Reading a nanobody's interface with acyl carrier protein, round by round

The target is an acyl carrier protein from the Terrabacteria group, and the binder is a nanobody. Residues in both are numbered straight along the chain shown.

Target sequence: MAVYDKIKQLIIDELSVDESKISPNARLVEDLGADSIDAVELIMKVEDEFNVQISDEVLQSIKTVNDLVAYLENNK

Starting nanobody: QVQLVESGGGSVQAGGSLRLSCAASGSTISDYIMAWFRQAPGKGREGVAVIGRRARYADAVKGRFTISQDNAKNTLYLQMNSLKPEDTAMYYCAADSGGVLTRDYFLTGIYDYWGQGTQVTVSS

Here is the predicted structure of the unmutated complex.
């Protein structure tokens, strides 16, 4: 829950979306209104917040909020 | 495939303004990440502004230049205010189809389609 709660707050801050639209299955582009630049910028903020490095290959596979959460739980 | 044609360049005194246009045909610009680049004599092509859902600017032009697009006219714009001699360059419109995410949209290699450019000359 701590990881998800931090991610949710970053999404609110970076994408200016209503909290009610955010759920584990929400897709960053299709459901939360990000374009590709927004998505990359969000992921870079996640890297900074969690002090992790997300490879360019993994970057391409991240589609939902839970994709970020699962990556972080599996990689510190 | 999209074709891009820039216009609106010219000569202006320092402190002046110009608005560049990039008319697109063959495809809808809302399907692309659109950008302006510039190339001064003897220098490499450098990013000026990029627009997707939000606009981004090179530090050298922040507060002076505004990128925008009119989807109904299928046209990208660059409003250039408070022009300086250092802004003298050939200005290019560019489009990226968005198939691969990248960390830097100011790199020329990202963009698949380019216009022929329009010259902006700012005299002191």
């Amino acid at each position: 829950m701590a990881v998800y709660d931090k991610i949710k707050q970053l999404i609110i801050d970076e994408l200016s979306v209503d909290e009610s639209k955010i759920s584990p299955n929400a897709r960053l582009v299709e459901d939360l209104g990000a374009d590709s630049i927004d998505a990359v910028e969000l992921i870079m903020k996640v890297e900074d917040e969690f002090n992790v490095q997300i490879s360019d290959e993994v970057l391409q596979s991240i589609k939902t909020v839970n994709d970020l959460v699962a990556y972080l739980e599996n990689n510190k | 495939q999209v074709q891009l044609v820039e216009s609106g360049g010219g000569s202006v005194q320092a402190g002046g303004s110009l608005r560049l246009s990039c008319a697109a045909s063959g495809s809808t610009i809302s399907d692309y990440i659109m950008a302006w680049f510039r190339q001064a004599p003897g220098k490499g092509r450098e990013g000026v502004a990029v627009i997707g859902r939000r606009a981004r600017y090179a530090d050298a032009v922040k507060g002076r230049f505004t990128i925008s697009q009119d989807n109904a006219k299928n046209t990208l714009y660059l409003q250039m205010n408070s022009l300086k001699p250092e802004d003298t360059a050939m200005y290019y419109c560019a489009a990226d189809s968005g198939g691969v995410l990248t960390r830097d949209y100011f790199l020329t290699g990202i963009y698949d389609y380019w216009g022929q450019g329009t010259q902006v000359t700012v005299s002191s």

Everything that follows is computed, not measured: the structures are predicted, and the effect of each substitution is inferred from how favourably a structure prediction model judges the interface.

Suppose we begin with two substitutions at once, Arg56→Met in CDR2 and Tyr105→Asp in CDR3. Do they make this nanobody a weaker binder of the target? Yes, a much weaker one, by prediction, so the starting design remains the working design. In it, Arg56 forms salt bridges with the target's Asp38 and Glu41 and packs against Ile37, which Tyr105 also covers. With both changed, the model finds no placement it trusts. A likely reason is charge: the pair removes a positive group and adds a negative one beside an acidic stretch of the target. The round cannot say which change matters more.

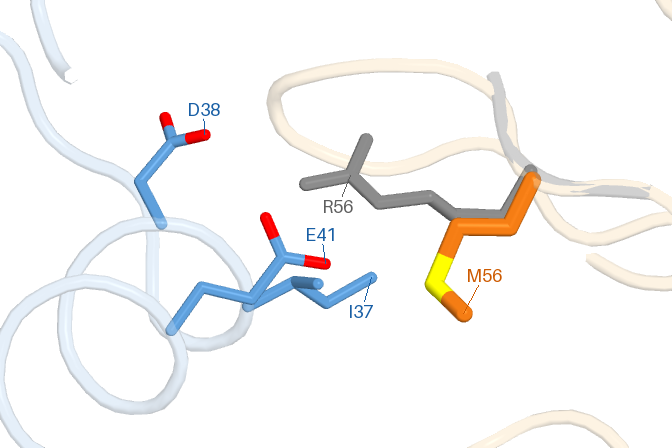
Arg56→Met near the target's Ile37, Asp38 and Glu41, with the old side chain gray, the new one orange and target residues blue, the variant being laid onto the earlier design's pose. Throughout, dashed lines are the polar contacts of just the one model drawn; the text counts only contacts that most of the models share.

What does Leu101→Phe, in CDR3, do to how well the nanobody recognises the target? Predicted recognition looks essentially the same, and the working design keeps its leucine. Leu101 packs against the target's Ser36, Val40 and Leu59, while its backbone hydrogen-bonds to Gln60. Phe101 keeps all of that and reaches Val29 and Ala39 as well. Both side chains are nonpolar, which may be why the exchange is so even; the extra contacts bring no visible gain.

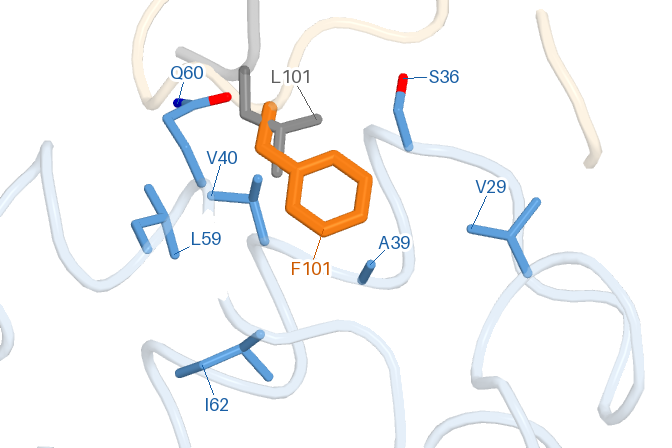
Leu101→Phe among the target's Val29, Ser36, Ala39, Val40, Leu59, Gln60 and Ile62.

Is Gly52→Leu, in CDR2, likely to make the nanobody stickier toward the target? No, it is predicted to be far less sticky, and the glycine stays. Gly52 does little by itself, lying close to the target's Asp35 with only slight contact. Put leucine there and the modelled complex loses its definition, leaving no new contacts to read. Glycine has no side chain, so one inference is that this spot has little room for a bulky one.

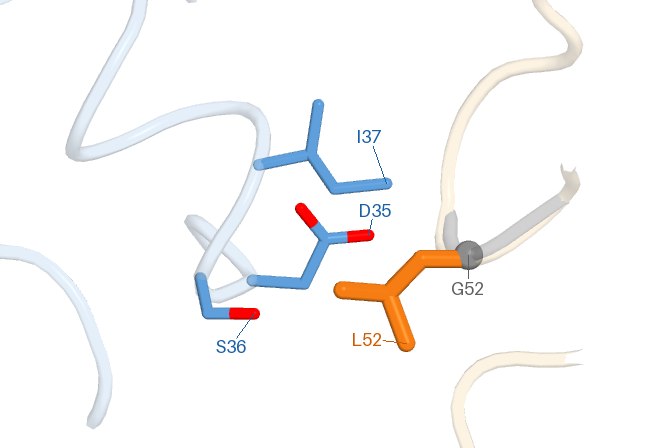
Gly52→Leu near the target's Asp35, Ser36 and Ile37, laid onto the earlier design's pose.

Back to position 101, this time with Leu101→Ala. Is the effect on predicted affinity positive, negative or null? Negative, and plainly so; the working design is unchanged. The leucine's packing on Ser36, Val40 and Leu59 of the target can no longer be relied on, because the alanine version has no dependable pose. Alanine is much smaller, and it probably leaves too little nonpolar surface to cover that patch.

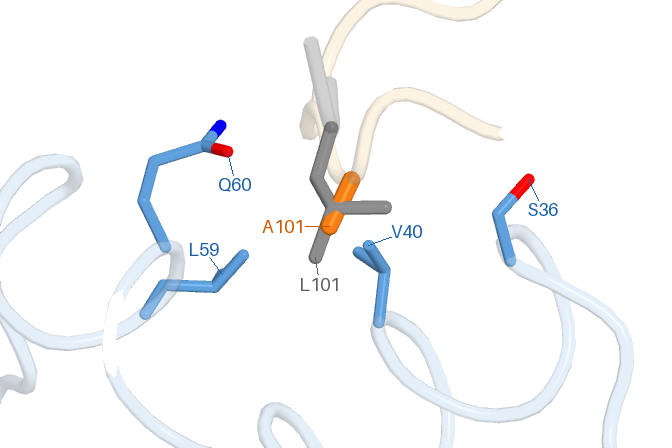
Leu101→Ala near the target's Ser36, Val40, Leu59 and Gln60.

What if three CDR3 residues change together: Leu101→Asn, Arg103→Leu and Tyr105→Phe? Is the result a weaker binder? Yes, much weaker in the prediction, and none of the three is kept. Leu101 and Tyr105 supply packing, on the Ser36, Val40 and Leu59 patch and on Ile37. Arg103 forms salt bridges with the target's Glu47 and Asp56, and its side chain hydrogen-bonds to the backbone of Ile54. The triple variant gives no trustworthy pose. Leucine cannot form a salt bridge, which may contribute, but the blame cannot be divided among the three.

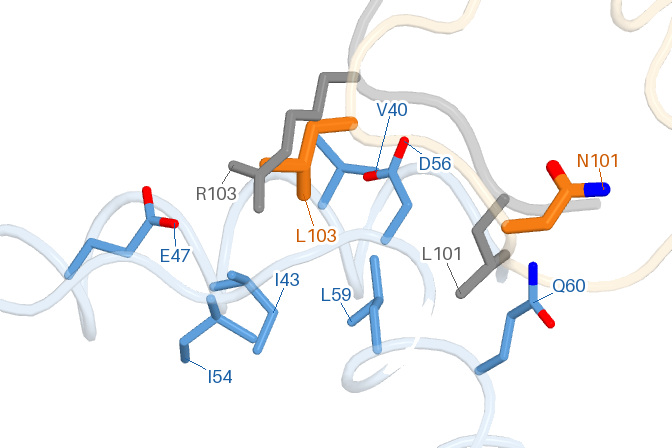
Arg103→Leu and Leu101→Asn near the target's Val40, Ile43, Glu47, Ile54, Asp56, Leu59 and Gln60.

Consider next Gly98→Leu with Thr102→Ser, both in CDR3. How do they affect recognition of the target? Predicted recognition improves, and both substitutions join the working design. Yet position 98 has no steady contact with the target before or after, and position 102 only grazes Val40 in both versions. The visible difference lies elsewhere: the binder's Arg103 now also packs against the target's Leu59. Perhaps the loop is held a little differently, but the contacts do not settle this, nor do they show which substitution helps.

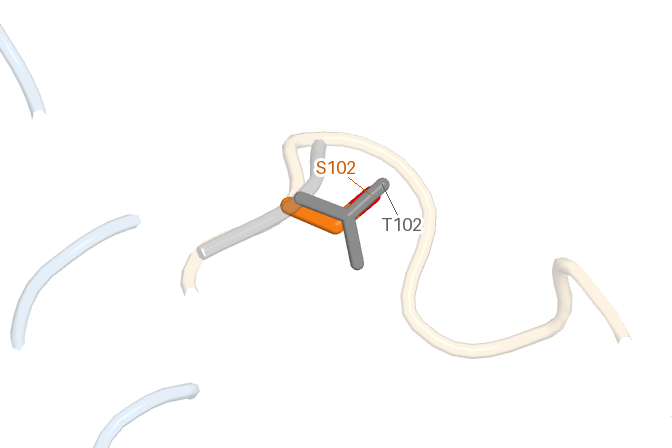
Thr102→Ser in CDR3, with no target residue close enough to be drawn.

Now a small change in CDR1, Ile33→Val. Is it likely to make the nanobody stickier? No, less sticky by prediction, and Ile33 stays. The isoleucine packs against the target's Asp35 and Ile37; valine keeps only Ile37. Arg103, some distance along the binder's chain, also loses its packing on Leu59. Valine is the shorter side chain, so a modest loss of reach is a reasonable inference.

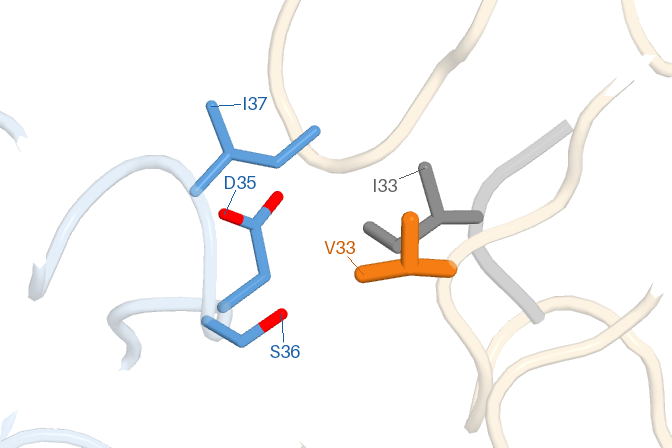
Ile33→Val near the target's Asp35, Ser36 and Ile37.

Consider Tyr105→Arg, tried alone. Is its effect on predicted affinity positive, negative or null? Strongly negative, and the tyrosine remains. There are acids nearby on the target, so a positive charge might sound attractive. But what Tyr105 actually does is pack on Ile37, and with arginine the model cannot place the complex confidently. A charged side chain is probably a poor cover for a nonpolar residue.

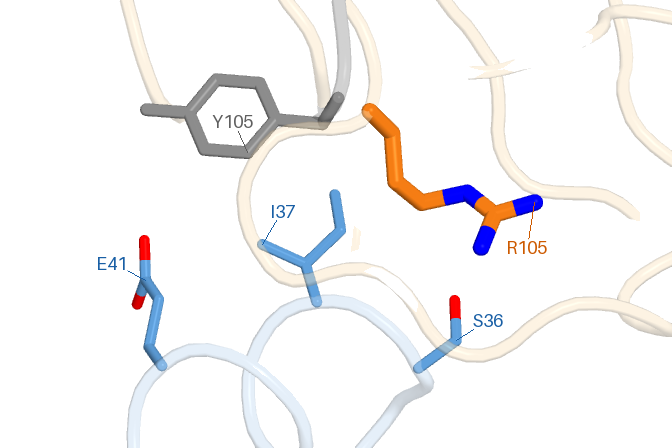
Tyr105→Arg near the target's Ser36, Ile37 and Glu41, laid onto the earlier design's pose.

We have seen phenylalanine and alanine at position 101. Does Leu101→Tyr make a weaker binder? Not weaker; stronger, according to the prediction, and Tyr101 enters the working design. It keeps the leucine's packing on the target's Ser36, Val40, Leu59 and Gln60, along with the backbone hydrogen bond to Gln60. It adds contact with Ala39 and a side-chain hydrogen bond to the backbone of Ile62. Phenylalanine, tried in a slightly earlier background, also touches Ala39 without gaining anything, so the polar hydroxyl group is a plausible source of the improvement.

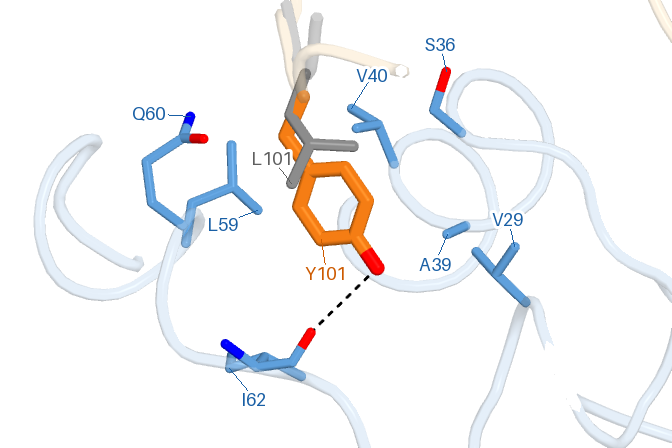
Leu101→Tyr among the target's Val29, Ser36, Ala39, Val40, Leu59, Gln60 and Ile62.

Take three substitutions again: Arg53→Asn in CDR2, with Asp96→His and Arg103→Lys in CDR3. What happens to recognition? It suffers badly in the prediction, and all three are dropped. Asn53 exchanges the arginine's salt bridge with the target's Asp38 for hydrogen bonds to Asp38 and to the backbone of Gly33. His96, like Asp96, only brushes Ser36. Lys103 still pairs with Glu47 but loses the salt bridge with Asp56 and the packing on Leu59, and Tyr101 loses its hydrogen bond to Ile62. The weakened acid pairing at 103 is a reasonable suspect, though this round does not isolate it.

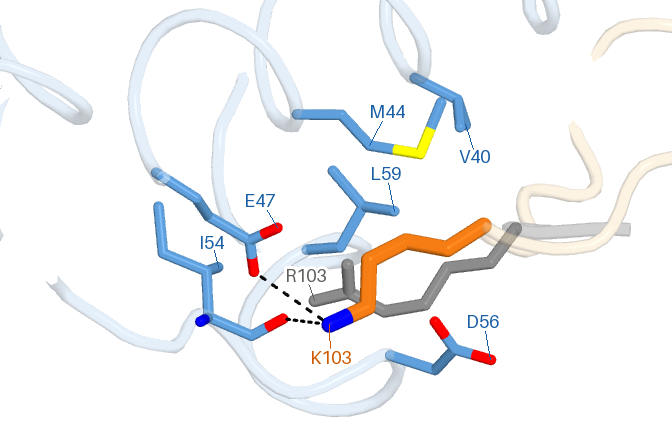
Arg103→Lys near the target's Val40, Met44, Glu47, Ile54, Asp56 and Leu59.

Is Tyr105→Gly likely to make the nanobody stickier? No, far less sticky as modelled, and Tyr105 holds its place. Its contact is again the packing on the target's Ile37, and the glycine variant has no reliable pose. Glycine brings no side chain to cover that isoleucine, which is probably the simplest explanation.

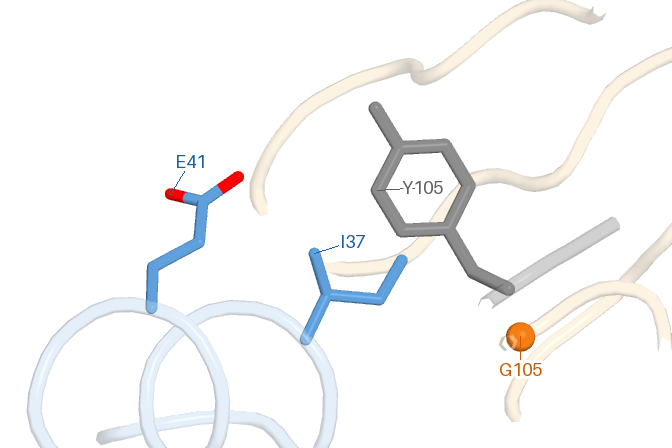
Tyr105→Gly near the target's Ile37 and Glu41.

Now Gly52→Tyr in CDR2 comes with Val100→Thr in CDR3. Is the effect on predicted affinity positive, negative or null? Negative, by a wide margin, and neither is adopted. Both original residues touch the target only lightly, Gly52 at Asp35 and Val100 at Ser36, and the changed version yields no confident arrangement. The bulk of tyrosine at 52 may be the problem, as leucine's seemed to be, but the threonine came along too and cannot be cleared here.

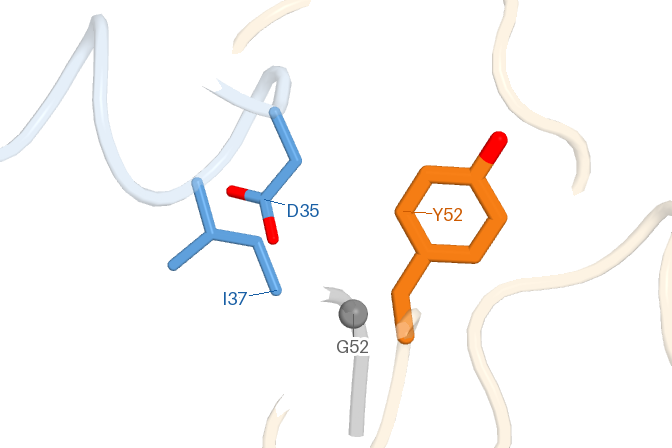
Gly52→Tyr near the target's Asp35 and Ile37.

Try one substitution in each loop: Ile33→Asn, Gly52→Ser and Tyr101→Ile. Is this a weaker binder? Yes, much weaker by prediction, and the working design stands. Ile33 packs on the target's Asp35 and Ile37, Gly52 just reaches Asp35, and Tyr101 offers both its packing and its hydrogen bond to the backbone of Ile62. No usable pose survives the three changes. Isoleucine cannot make that side-chain hydrogen bond, and asparagine is a polar stand-in for a nonpolar residue; either could contribute, and the round does not separate them.

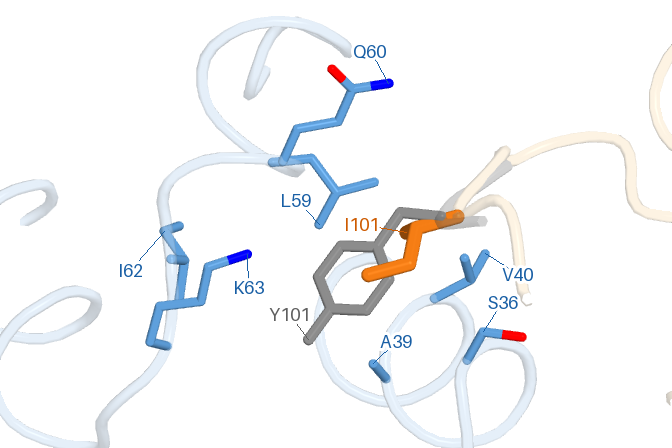
Tyr101→Ile near the target's Ser36, Ala39, Val40, Leu59, Gln60, Ile62 and Lys63.

How does Arg103→Tyr, alone this time, change recognition of the target? Predicted recognition suffers greatly, so the arginine remains. Arg103 pairs with the target's Glu47 and Asp56, hydrogen-bonds to the backbone of Ile54 and packs on Leu59. With tyrosine, the model offers no pose worth interpreting. Tyrosine is large enough to pack but has no positive charge to set against two acids, and that is the likely difficulty.

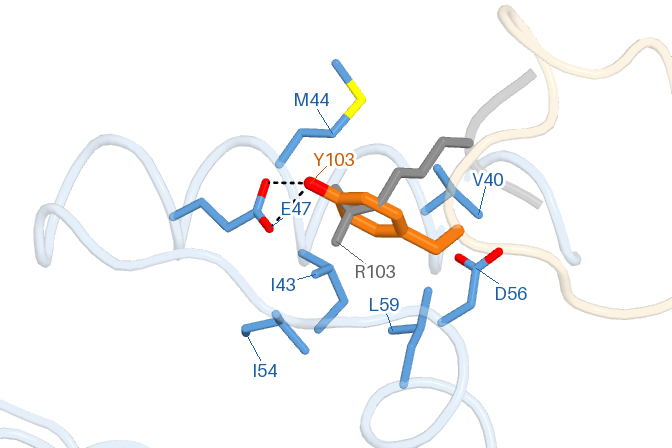
Arg103→Tyr near the target's Val40, Ile43, Met44, Glu47, Ile54, Asp56 and Leu59.

Consider two CDR3 residues that have no steady contact with the target, changed as Ser97→Thr and Ile110→Leu. Is the nanobody likely to be stickier? Yes, stickier by prediction, and both are carried forward. Neither new residue gains a steady contact, so the interface does not explain the result. An effect on the loop itself is possible, but that is a guess, and the credit cannot be split.

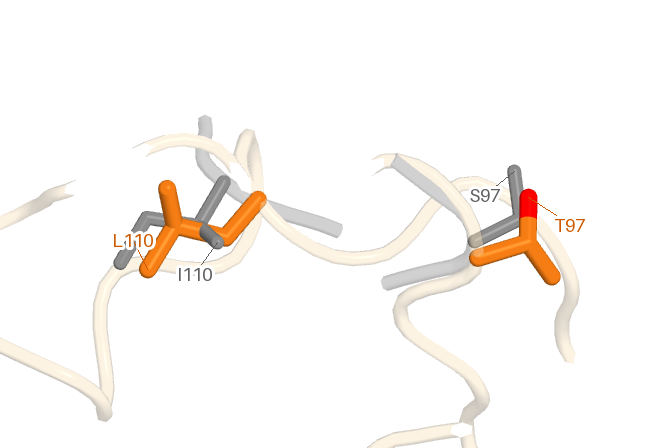
Ser97→Thr and Ile110→Leu in CDR3, with no target residue close enough to be drawn.

Here are three more together: Arg53→Asn, Val100→Thr and Tyr105→Pro. Is the effect on predicted affinity positive, negative or null? Positive, and all three enter the working design. Asn53 gives up the salt bridge with the target's Asp38 and a hydrogen bond to the backbone of Glu14. In return it hydrogen-bonds to Asp38 and to the backbone of Gly33, while its own backbone keeps its bond to Asp35. Thr100 grazes Ser36 and Gln60 just as valine did. Pro105 still packs on Ile37, perhaps because it too offers a nonpolar surface, and Arg103 gains contact with Met44. Which of the three helps most stays open.

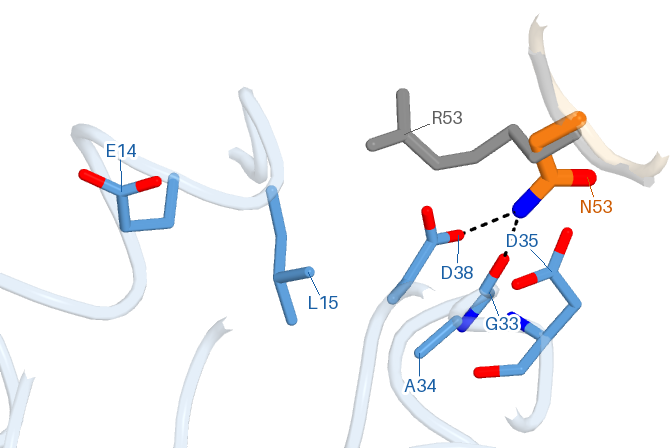
Arg53→Asn near the target's Glu14, Leu15, Gly33, Ala34, Asp35 and Asp38.

What about Asp96→Thr, Tyr101→Asn and Arg103→Tyr, all in CDR3? Do they give a weaker binder? Yes, far weaker in the prediction, and all three are set aside. Asp96 only skims Ser36, but Tyr101 and Arg103 hold much of the modelled contact, from Ser36 and Val40 across to Glu47 and Asp56. The variant has no confident pose. Losing the charge at 103 probably hurts, since the same change fails alone; the shares of the other two are unknown.

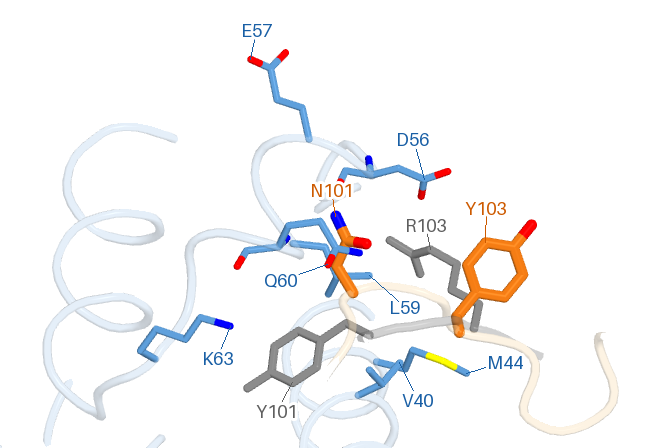
Tyr101→Asn and Arg103→Tyr near the target's Val40, Met44, Asp56, Glu57, Leu59, Gln60 and Lys63, laid onto the earlier design's pose.

Finally, how do Asn53→Leu in CDR2 and Ser102→Val in CDR3 affect recognition? It suffers severely by prediction, and the working design keeps Asn53 and Ser102. Leu53 packs on the target's Ala34 and Asp35 and keeps the backbone bond to Asp35, but the side-chain hydrogen bonds to Gly33 and Asp38 are gone. Position 102 still only grazes Val40. Arg54 and Arg56 pick up salt bridges with Asp38 and Asp35, while Val50 loses its packing on Ile37. Leucine's inability to hydrogen-bond through its side chain fits the decline, though valine came with it.

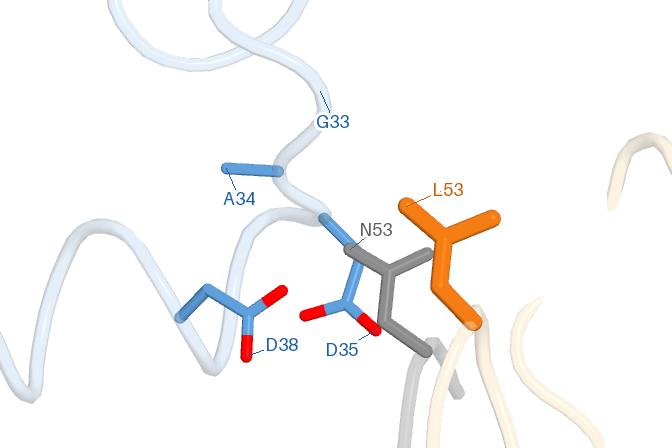
Asn53→Leu near the target's Gly33, Ala34, Asp35 and Asp38.

The best design overall is therefore the one carrying Asn53, Thr97, Leu98, Thr100, Tyr101, Ser102, Pro105 and Leu110, and it is predicted to be far better than the starting nanobody.

Final design: QVQLVESGGGSVQAGGSLRLSCAASGSTISDYIMAWFRQAPGKGREGVAVIGNRARYADAVKGRFTISQDNAKNTLYLQMNSLKPEDTAMYYCAADTLGTYSRDPFLTGLYDYWGQGTQVTVSS

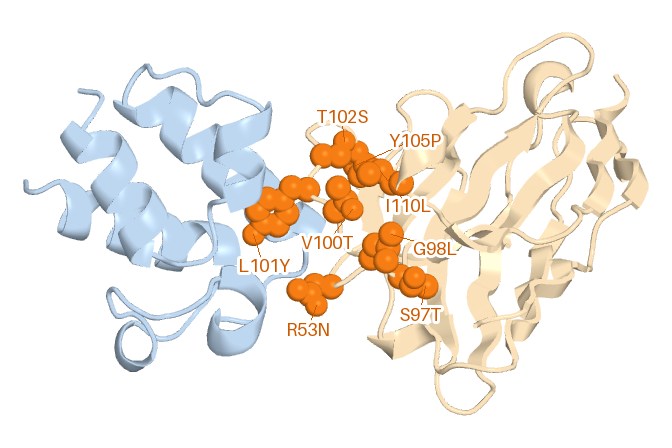
The whole final complex, with the target pale blue, the binder pale orange and the side chains that differ from the start shown as orange spheres.

So what does this target want from a binder? It presents nonpolar residues, such as Ile37, Val40 and Leu59, set among acids, and the predictions favor a binder that answers both. At 103 they favor arginine, which meets Glu47 and Asp56; tyrosine fails there alone, and lysine and leucine fail in company. At 101 they favor tyrosine, which packs and also hydrogen-bonds; phenylalanine merely equals leucine, and alanine is too small. At 33, isoleucine does better than valine. At 105, the need is a nonpolar cover for Ile37: proline does well in company, while arginine and glycine fail alone.

In CDR2, the predictions favor leaving Gly52 without a side chain; leucine fails there by itself, and serine and tyrosine fail only alongside other changes. Asparagine at 53 appears in both a failing and a succeeding combination, so it is compatible with a good interface but not proven to be the cause of one. Arg56 pairs with Asp38 and Glu41 and looks worth keeping, though it was changed only together with Tyr105. Val50 and Arg54 also touch the target, but were never varied. Lastly, some predicted gains come with changes at 97, 98, 102 and 110, where contact is slight or absent, a reminder that a list of contacts does not explain everything.